# Designing a minibinder against a phage head-tail connector protein

The target is a phage gp6-like head-tail connector protein from Lachnospiraceae, possibly one domain of it.

Target sequence: MKVSEINTDYLSTYLKLDDPEEETIQELEVMKMAAVELVKSYTGLTETEIEEHEDITIAALVLIGDMYDNRNMYLDYKNTKLNKTVMLILDMYSVNLL

Starting binder, 93 residues: GKPMLRVQVYNEDEDAEEILKDLAKIFEKNGLESKIDEDDNFVETSKDISYSTVKKVLEDIFEELEGMRIVQINYKRDKDENSVHITIRIEPN

The two are predicted to dock like this:
């Protein structure tokens, strides 16, 4: 599954939301966009390059789940406060080595 | 709950003031009344806005402010207050 294939129907199932309201659907769209931007910032990859790696899709889903659960995300190579699974995955593909 | 959006600039450079002005223009272009805080280097909405507006503002930021990257996202849902606070912290590359 590619990052671009994450839609709000998939996210609703992933987050266990039953028939979400339009406001919640728009909220999910914002969370996905923010997650993709965090991935780009962390890895230095383009969106095209992100699409080549299904493991990155898993990282994006974890980020979206963390946002939904009121978790702070702090993306800085000096003070990274990301989920360890996300960091492990993104480190495999990052061009911003070190 | 309806979100309030804050975009904060992380740096110690003199360029923060110019970045804040550019952010304020993006908020204004989207029809938003905003507060600028030059001491804490952020621009935030003066009132709650829609998620569709949040999405559009963020799209404009990442299209128009070249060389900026996200260093923090704080998404805070307060179930007791039925409110959402979205803080995006950005910095120059």
């Amino acid at each position: 599954m590619k990052v671009s294939e994450i839609n709000t129907d998939y996210l609703s199932t992933y987050l266990k939301l039953d028939d979400p309201e339009e406001e919640t659907i728009q909220e999910l769209e914002v969370m996905k966009m923010a997650a993709v931007e965090l991935v780009k910032s962390y890895t230095g990859l383009t969106e095209t390059e992100i699409e080549e790696h299904e493991d990155i899709t898993i990282a994006a889903l974890v980020l979206i789940g963390d946002m939904y659960d009121n978790r702070n995300m702090y993306l800085d190579y000096k003070n990274t406060k990301l989920n360890k699974t996300v960091m492990l995955i993104l480190d495999m593909y990052s061009v911003n080595l070190l | 709950g309806k979100p309030m959006l804050r975009v904060q600039v992380y740096n110690e450079d003199e360029d923060a003031e110019e970045i804040l002005k550019d952010l304020a223009k993006i908020f204004e272009k989207n029809g938003l009344e905003s507060k600028i805080d030059e001491d804490d280097n952020f621009v935030e909405t003066s009132k709650d806005i829609s998620y569709s507006t949040v999405k559009k503002v963020l799209e404009d930021i990442f299209e128009e402010l070249e060389g900026m990257r996200i260093v923090q996202i704080n998404y805070k849902r307060d179930k007791d207050e039925n409110s959402v606070h979205i803080t995006i912290r950005i910095e120059p590359n």

Everything reported here is computed: each label rests on how a structure prediction model scored the interface, and no assay was run.

## 1. I73→S

I73→S was predicted to be strongly unfavorable for binding, so the starting design stayed the running best. I73 sits on the binder's strand 4, where it rested against A34 and L38 of the target and paired backbone to backbone with target M73. With serine, the model no longer placed this residue reliably. A likely reason is that a small polar side chain cannot replace isoleucine's greasy contact with A34 and L38.

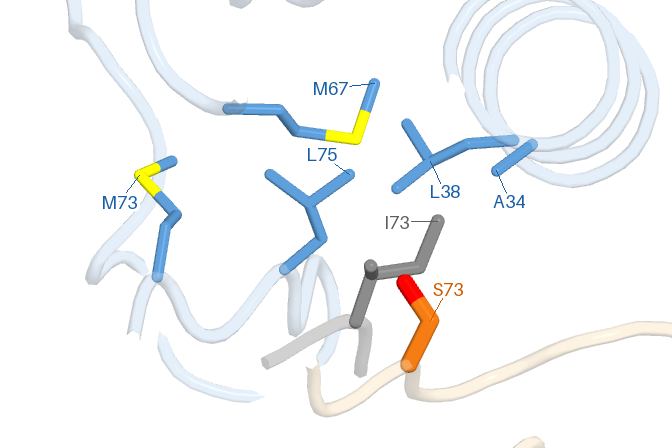
Binder edit I73→S, with the old side chain in gray, the new one in orange and target residues A34, L38, M67, M73 and L75 in blue. These views use one predicted model apiece and draw its polar contacts as dashes; the text goes by what most predictions agree on, which may be fewer bonds.

## 2. I70→L/Y75→F

In the I70→L/Y75→F variant, predicted recognition of the target was improved over the running best, and both edits were carried forward. Both positions are on strand 4. L70 kept everything I70 had: contact with target E37 and L38, and a backbone hydrogen bond to S41. Y75 had hydrogen-bonded to target E27 and touched E27, M31 and M67. F75 gave up E27 and lay against V30, M31 and M67 instead. A purely hydrophobic ring probably suits that patch, but the edits came together, so this variant cannot divide the credit.

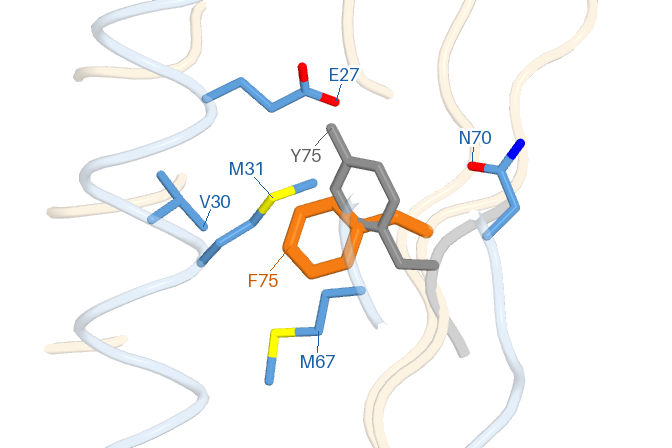
Binder edit Y75→F, shown with target residues E27, V30, M31, M67 and N70.

## 3. E12→Y/K55→Y/F75→L

Entry for the E12→Y/K55→Y/F75→L variant. Predicted verdict: a badly impaired binder, and the running best was kept. E12, in a loop, had no steady target contact before or after. On helix 2, Y55 still met target M33 but lost K55's salt bridge with E29. On strand 4, L75 lost the contacts F75 had made with V30, M31 and M67, and its backbone paired with target R71 instead. Binder residues V54, E59 and L70 each lost a contact too. Leucine may fill the patch less well than a flat aromatic ring, though three edits share the blame.

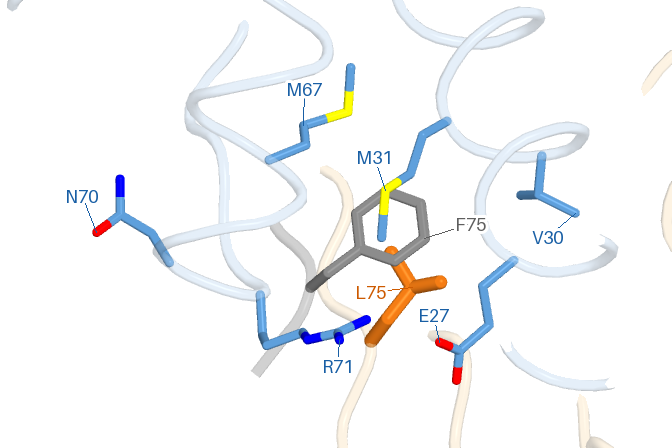
Binder edit F75→L, shown with target residues E27, V30, M31, M67, N70 and R71.

## 4. F62→H/Q72→M/K76→F

F62→H/Q72→M/K76→F was strongly unfavorable for binding by prediction, and none of it was kept. The whole modelled pose shifted. On helix 2, H62 stayed against target E37 and gained hydrogen bonds to E37 and K40. On strand 4, M72 lost Q72's hydrogen bond to N72 and its contact with Y74, while F76 lost K76's marginal touch on N70. Binder R77 ended up close to target R71, and repulsion between those like charges may have added to the loss. With the pose moved, no single edit can be blamed.

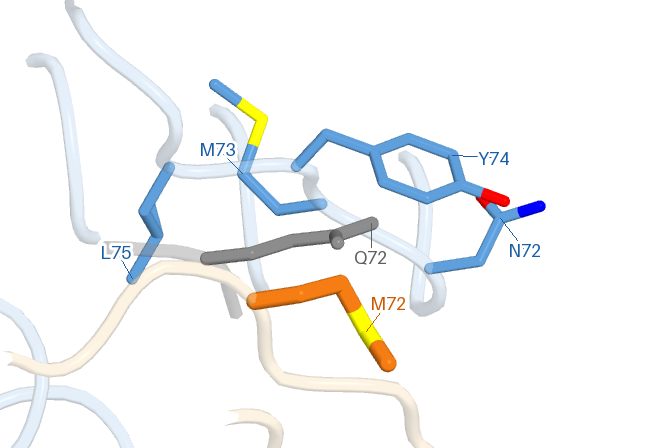
Binder edit Q72→M, shown with target residues N72, M73, Y74 and L75.

## 5. F75→Y

In the F75→Y variant, predicted recognition of the target was poorer than in the running best, so F75 stayed. This edit restored the starting tyrosine on its own. Y75 recovered the hydrogen bond to target E27 and touched E27 and M31, but lost V30 and M67. The hydroxyl is probably a poor fit beside such hydrophobic neighbors, and one hydrogen bond did not make up for it. This isolates position 75 and suggests that Y75→F helped in variant 2.

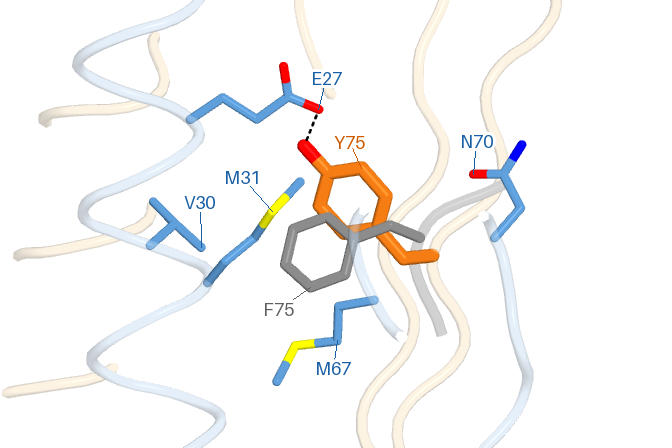
Binder edit F75→Y, shown with target residues E27, V30, M31, M67 and N70.

## 6. Q72→M

Entry for the Q72→M variant. Predicted verdict: an equivalent binder, and the running best was left unchanged. M72 still lay against target Y74 but lost Q72's hydrogen bond to N72. Neighboring N74 picked up a hydrogen bond to that same N72, which may explain the even result, while I73 lost its contact with A34. Methionine alone therefore seems unlikely to account for the large loss in variant 4.

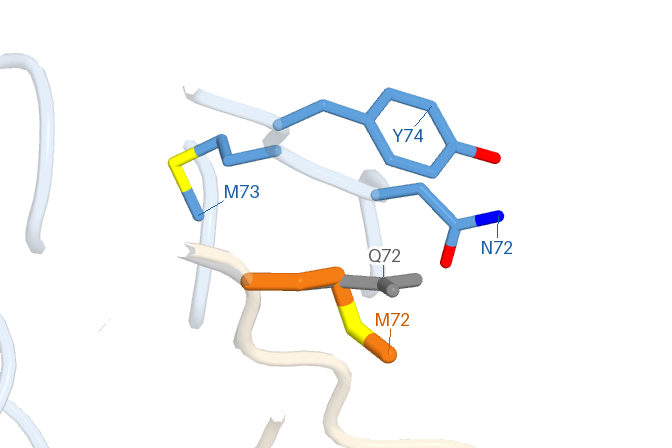
Binder edit Q72→M, shown with target residues N72, M73 and Y74.

## 7. L65→S/I73→V/N74→Q

L65→S/I73→V/N74→Q was favorable for binding by prediction, and all three edits joined the running best. Position 65, in a loop, had no steady target contact with either residue. On strand 4, V73 kept I73's contacts with target A34 and L38 and its backbone pairing with M73, and also reached M67. Q74 stayed against N72, as N74 had, and F75 now touched E27 as well. Valine keeps the hydrophobic character that serine lacked, which may be why it was tolerated. The gain belongs to the trio, not to any one edit.

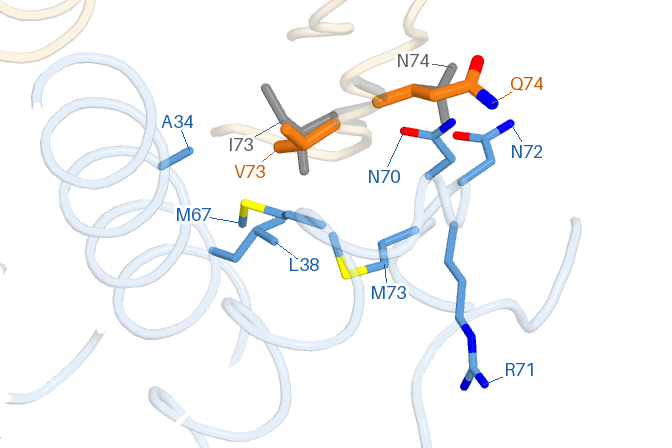
Binder edits I73→V and N74→Q, shown with target residues A34, L38, M67, N70, R71, N72 and M73.

## 8. K55→V/R69→K

In the K55→V/R69→K variant, predicted recognition of the target was poorer than in the running best, and both edits were dropped. On helix 2, V55 lost K55's salt bridge with target E29 and only grazed V30 and M33. On strand 4, R69's side chain had hydrogen-bonded to the backbone of S41, whereas K69 merely lay against that residue. Y51 also lost its contact with E23. Losing a positive charge opposite E29 is a plausible cause, but the two edits were not separated.

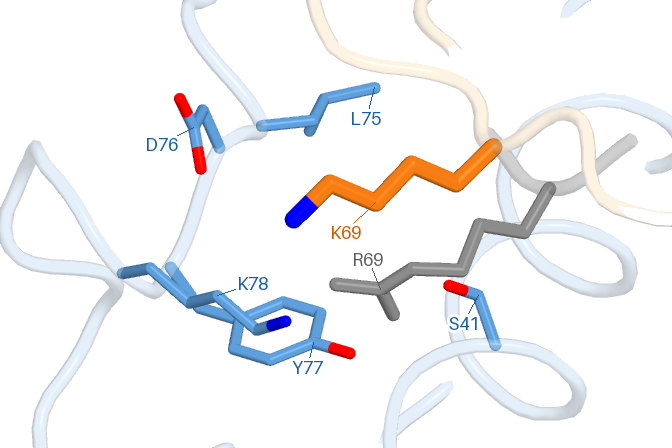
Binder edit R69→K, shown with target residues S41, L75, D76, Y77 and K78.

## 9. G1→Y/E12→Y

Entry for the G1→Y/E12→Y variant. Predicted verdict: an impaired binder, and the running best stood. Both positions are in loops. Y1 kept the backbone hydrogen bond that G1 made to target E23, and its new side chain added no listed contact. Y12 lost only E12's faint touch on target Y77 and K78. These contacts do not really explain the drop.

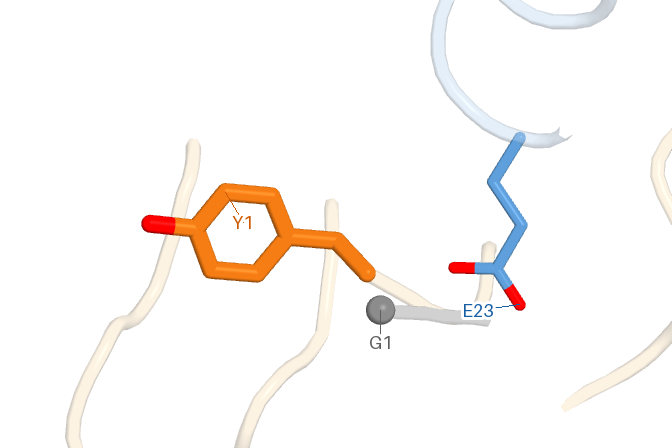
Binder edit G1→Y, shown with target residue E23.

## 10. V71→T

V71→T was neutral for binding by prediction, and V71 was retained. V71, on strand 4, paired backbone to backbone with target L75. T71 paired with Y77 instead and touched Y77 and K78. Around it, Q72 gained a hydrogen bond to D76, while V73 lost its backbone pairing with M73 and R69 came close to K78, another positive charge. These gains and losses may roughly cancel.

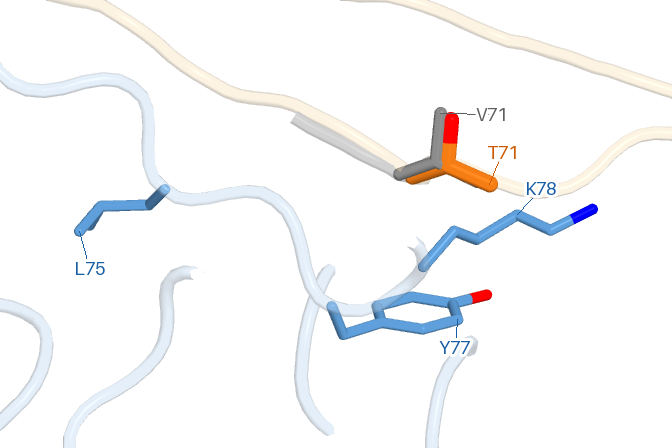
Binder edit V71→T, shown with target residues L75, Y77 and K78.

## 11. Y51→R/L70→H

In the Y51→R/L70→H variant, predicted recognition of the target was far poorer than in the running best, which was kept. On helix 2, Y51 touched target E23, Q26, E27 and V30 and hydrogen-bonded to E27. On strand 4, L70 covered A34, E37 and L38. The model placed neither replacement reliably. Arginine could in principle attract E23 and E27, but that was not enough here, perhaps because both edits removed hydrophobic surface.

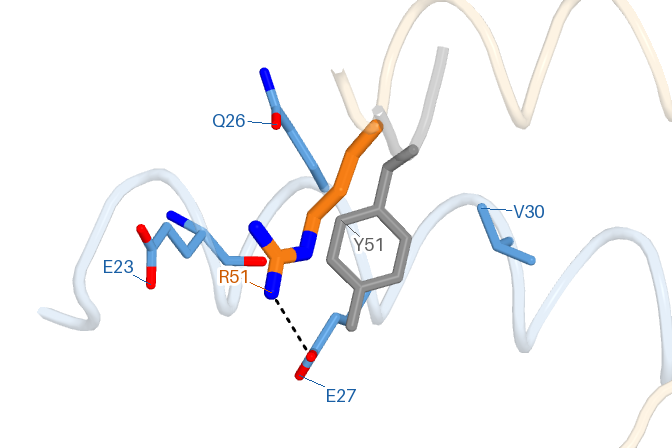
Binder edit Y51→R, shown with target residues E23, Q26, E27 and V30.

## 12. L70→F/Q72→D/E91→R

Entry for the L70→F/Q72→D/E91→R variant. Predicted verdict: a badly impaired binder, and no edit was carried forward. F70 kept the backbone hydrogen bond to target S41 but lost A34, E37 and L38. D72 lost Q72's hydrogen bonds to N72 and Y74 and only brushed L38 and L75. Position 91, on strand 5, had no steady contact either way. On helix 2, Y51 lost its hydrogen bond to E27 and L58 lost M33. Phenylalanine may be too bulky for the place leucine filled, though Q72→D could matter as much.

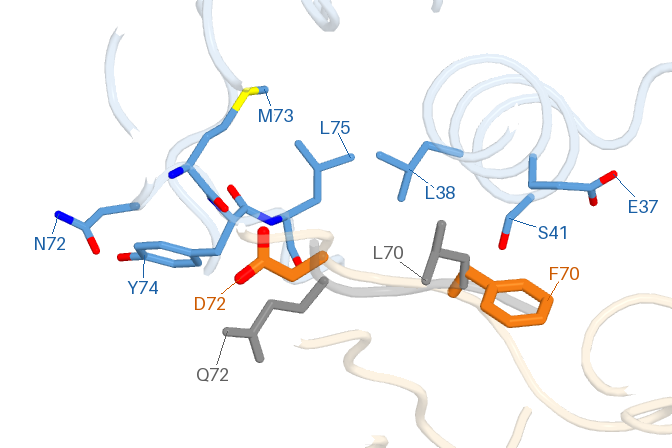
Binder edits L70→F and Q72→D, shown with target residues E37, L38, S41, N72, M73, Y74 and L75.

## 13. Y51→Q/L70→H

Y51→Q/L70→H was strongly unfavorable for binding by prediction, and the running best held. Glutamine replaced the tyrosine that met target E23, Q26, E27 and V30, and histidine again replaced the leucine against A34, E37 and L38. Neither new residue was placed reliably. Glutamine can hydrogen-bond but has no aromatic ring, which may be part of the problem. Because H70 was present in both this variant and variant 11, neither isolates position 51.

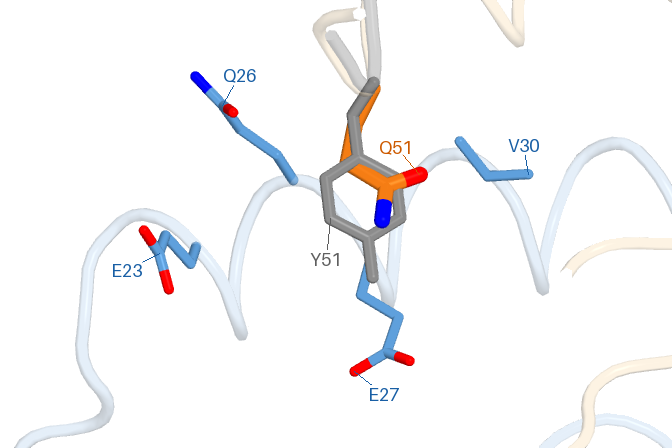
Binder edit Y51→Q, shown with target residues E23, Q26, E27 and V30.

## 14. K55→I/Q72→W/K76→H

In the K55→I/Q72→W/K76→H variant, predicted recognition of the target was poorer than in the running best, so all three edits were discarded. I55 still touched target E29 and M33 but lost the salt bridge with E29. W72 spread over N72, M73 and Y74 without Q72's hydrogen bonds to N72 and Y74. H76 lost a marginal touch on N70. R69 gained a salt bridge with D76, yet Y51 lost its hydrogen bond to E27 and V54 lost V30. The missing charge at 55 is again a plausible factor, not an isolated one.

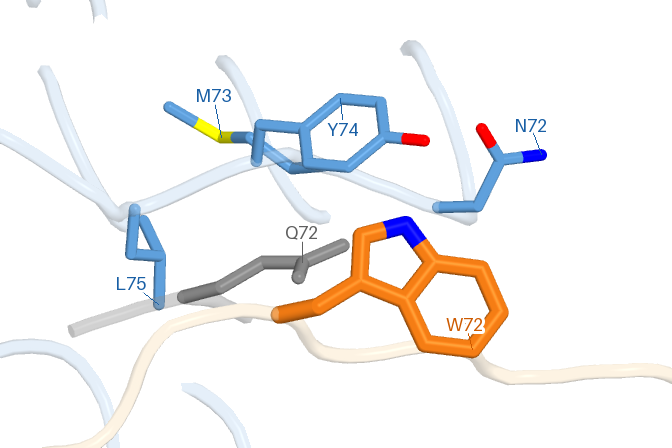
Binder edit Q72→W, shown with target residues N72, M73, Y74 and L75.

## 15. L58→F

Entry for the L58→F variant. Predicted verdict: an improved binder, and F58 entered the running best. On helix 2, L58 had touched only target M33, while F58 reached both V30 and M33. E59 lost its contact with M33 and V73 lost A34, but the balance was still positive. The larger aromatic side chain probably covers more of this hydrophobic surface. As a single edit, it takes the credit itself.

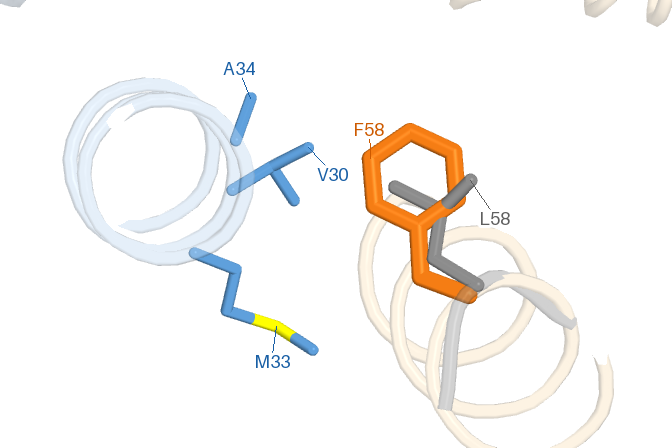
Binder edit L58→F, shown with target residues V30, M33 and A34.

## 16. Y10→F/V73→N/V84→Y

Y10→F/V73→N/V84→Y was strongly unfavorable for binding by prediction, and nothing was carried over. In a loop, F10 lost Y10's hydrogen bond to target D76. On strand 4, N73 lost V73's contact with L38, and its backbone pairing moved from M73 to L75. On strand 5, Y84 gained a hydrogen bond to E27, where V84 had barely reached. That gain did not rescue the variant. A polar side chain at 73 is a likely contributor, in line with I73→S, but the loss at Y10 may count too.

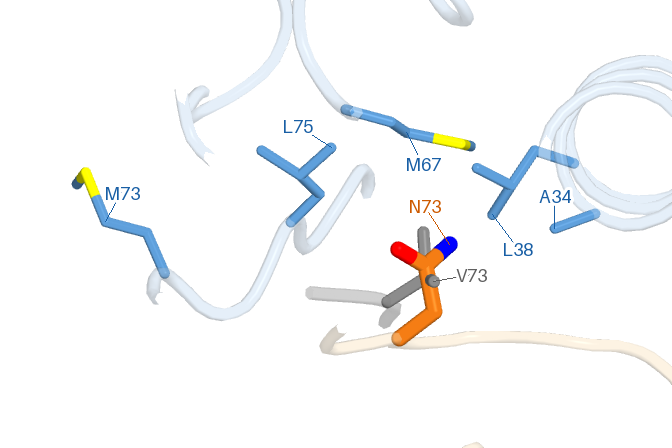
Binder edit V73→N, shown with target residues A34, L38, M67, M73 and L75.

## 17. F58→H

In the F58→H variant, predicted recognition of the target was poorer than in the running best, and F58 was kept. H58 still met target M33 and now touched E37, but lost V30. R69 also lost its contact with S41. Histidine is aromatic but more polar than phenylalanine, which probably suits V30 less well.

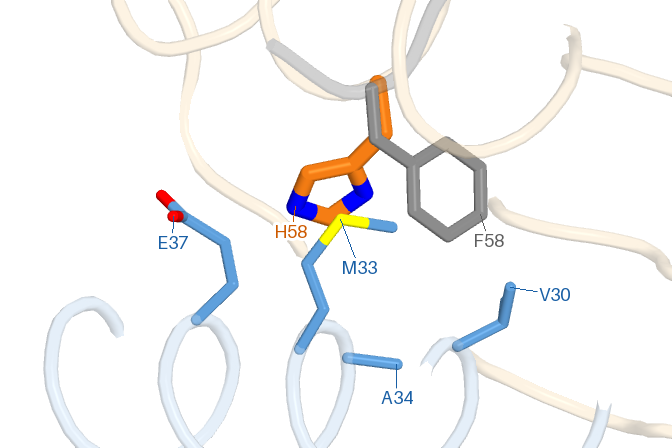
Binder edit F58→H, shown with target residues V30, M33, A34 and E37.

## The overall best

The overall best was the variant 15 design, which carries L58→F, L65→S, I70→L, I73→V, N74→Q and Y75→F. It was predicted to be far better than the starting design.

Final binder: GKPMLRVQVYNEDEDAEEILKDLAKIFEKNGLESKIDEDDNFVETSKDISYSTVKKVFEDIFEESEGMRLVQVQFKRDKDENSVHITIRIEPN

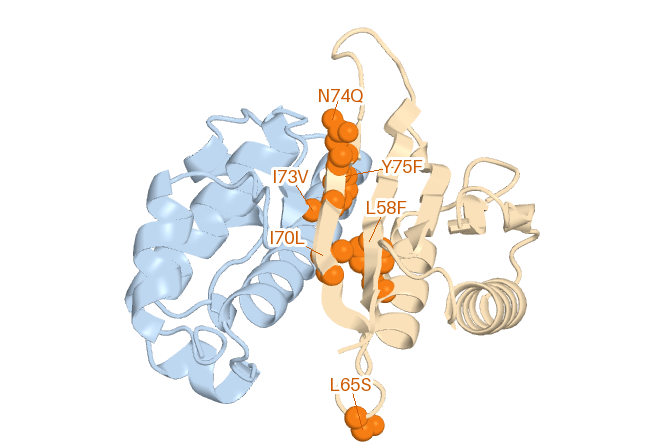
The whole final complex, with the target in pale blue, the binder in pale orange and the side chains that differ from the start as orange spheres.

## What this target wants from a binder

The predictions favor a binder that covers the target's hydrophobic helix surface with strand 4 and helix 2. The clearest lessons come from single edits. Position 75 favors phenylalanine against target V30, M31 and M67, with tyrosine weaker. Position 58 favors phenylalanine against V30 and M33, with leucine and histidine weaker. Position 73 needs a hydrophobic side chain such as valine or isoleucine near L38; serine failed there alone, and asparagine failed in company.

Other lessons are less certain because the edits were combined. Leucine at 70 suits A34, E37 and L38, and variants with histidine or phenylalanine there fared much worse. Tyrosine at 51 both touches and hydrogen-bonds to E27, and it is best kept. Lysine at 55 pairs with E29, and every variant without it lost ground. Positions 71 and 72 are more forgiving: threonine and methionine, respectively, were neutral alone.

The main things to avoid are polar side chains facing the hydrophobic patch, and giving up the positive charge opposite E29. A new hydrogen bond is not enough by itself: those gained to E27 came in variants that were still predicted to be worse.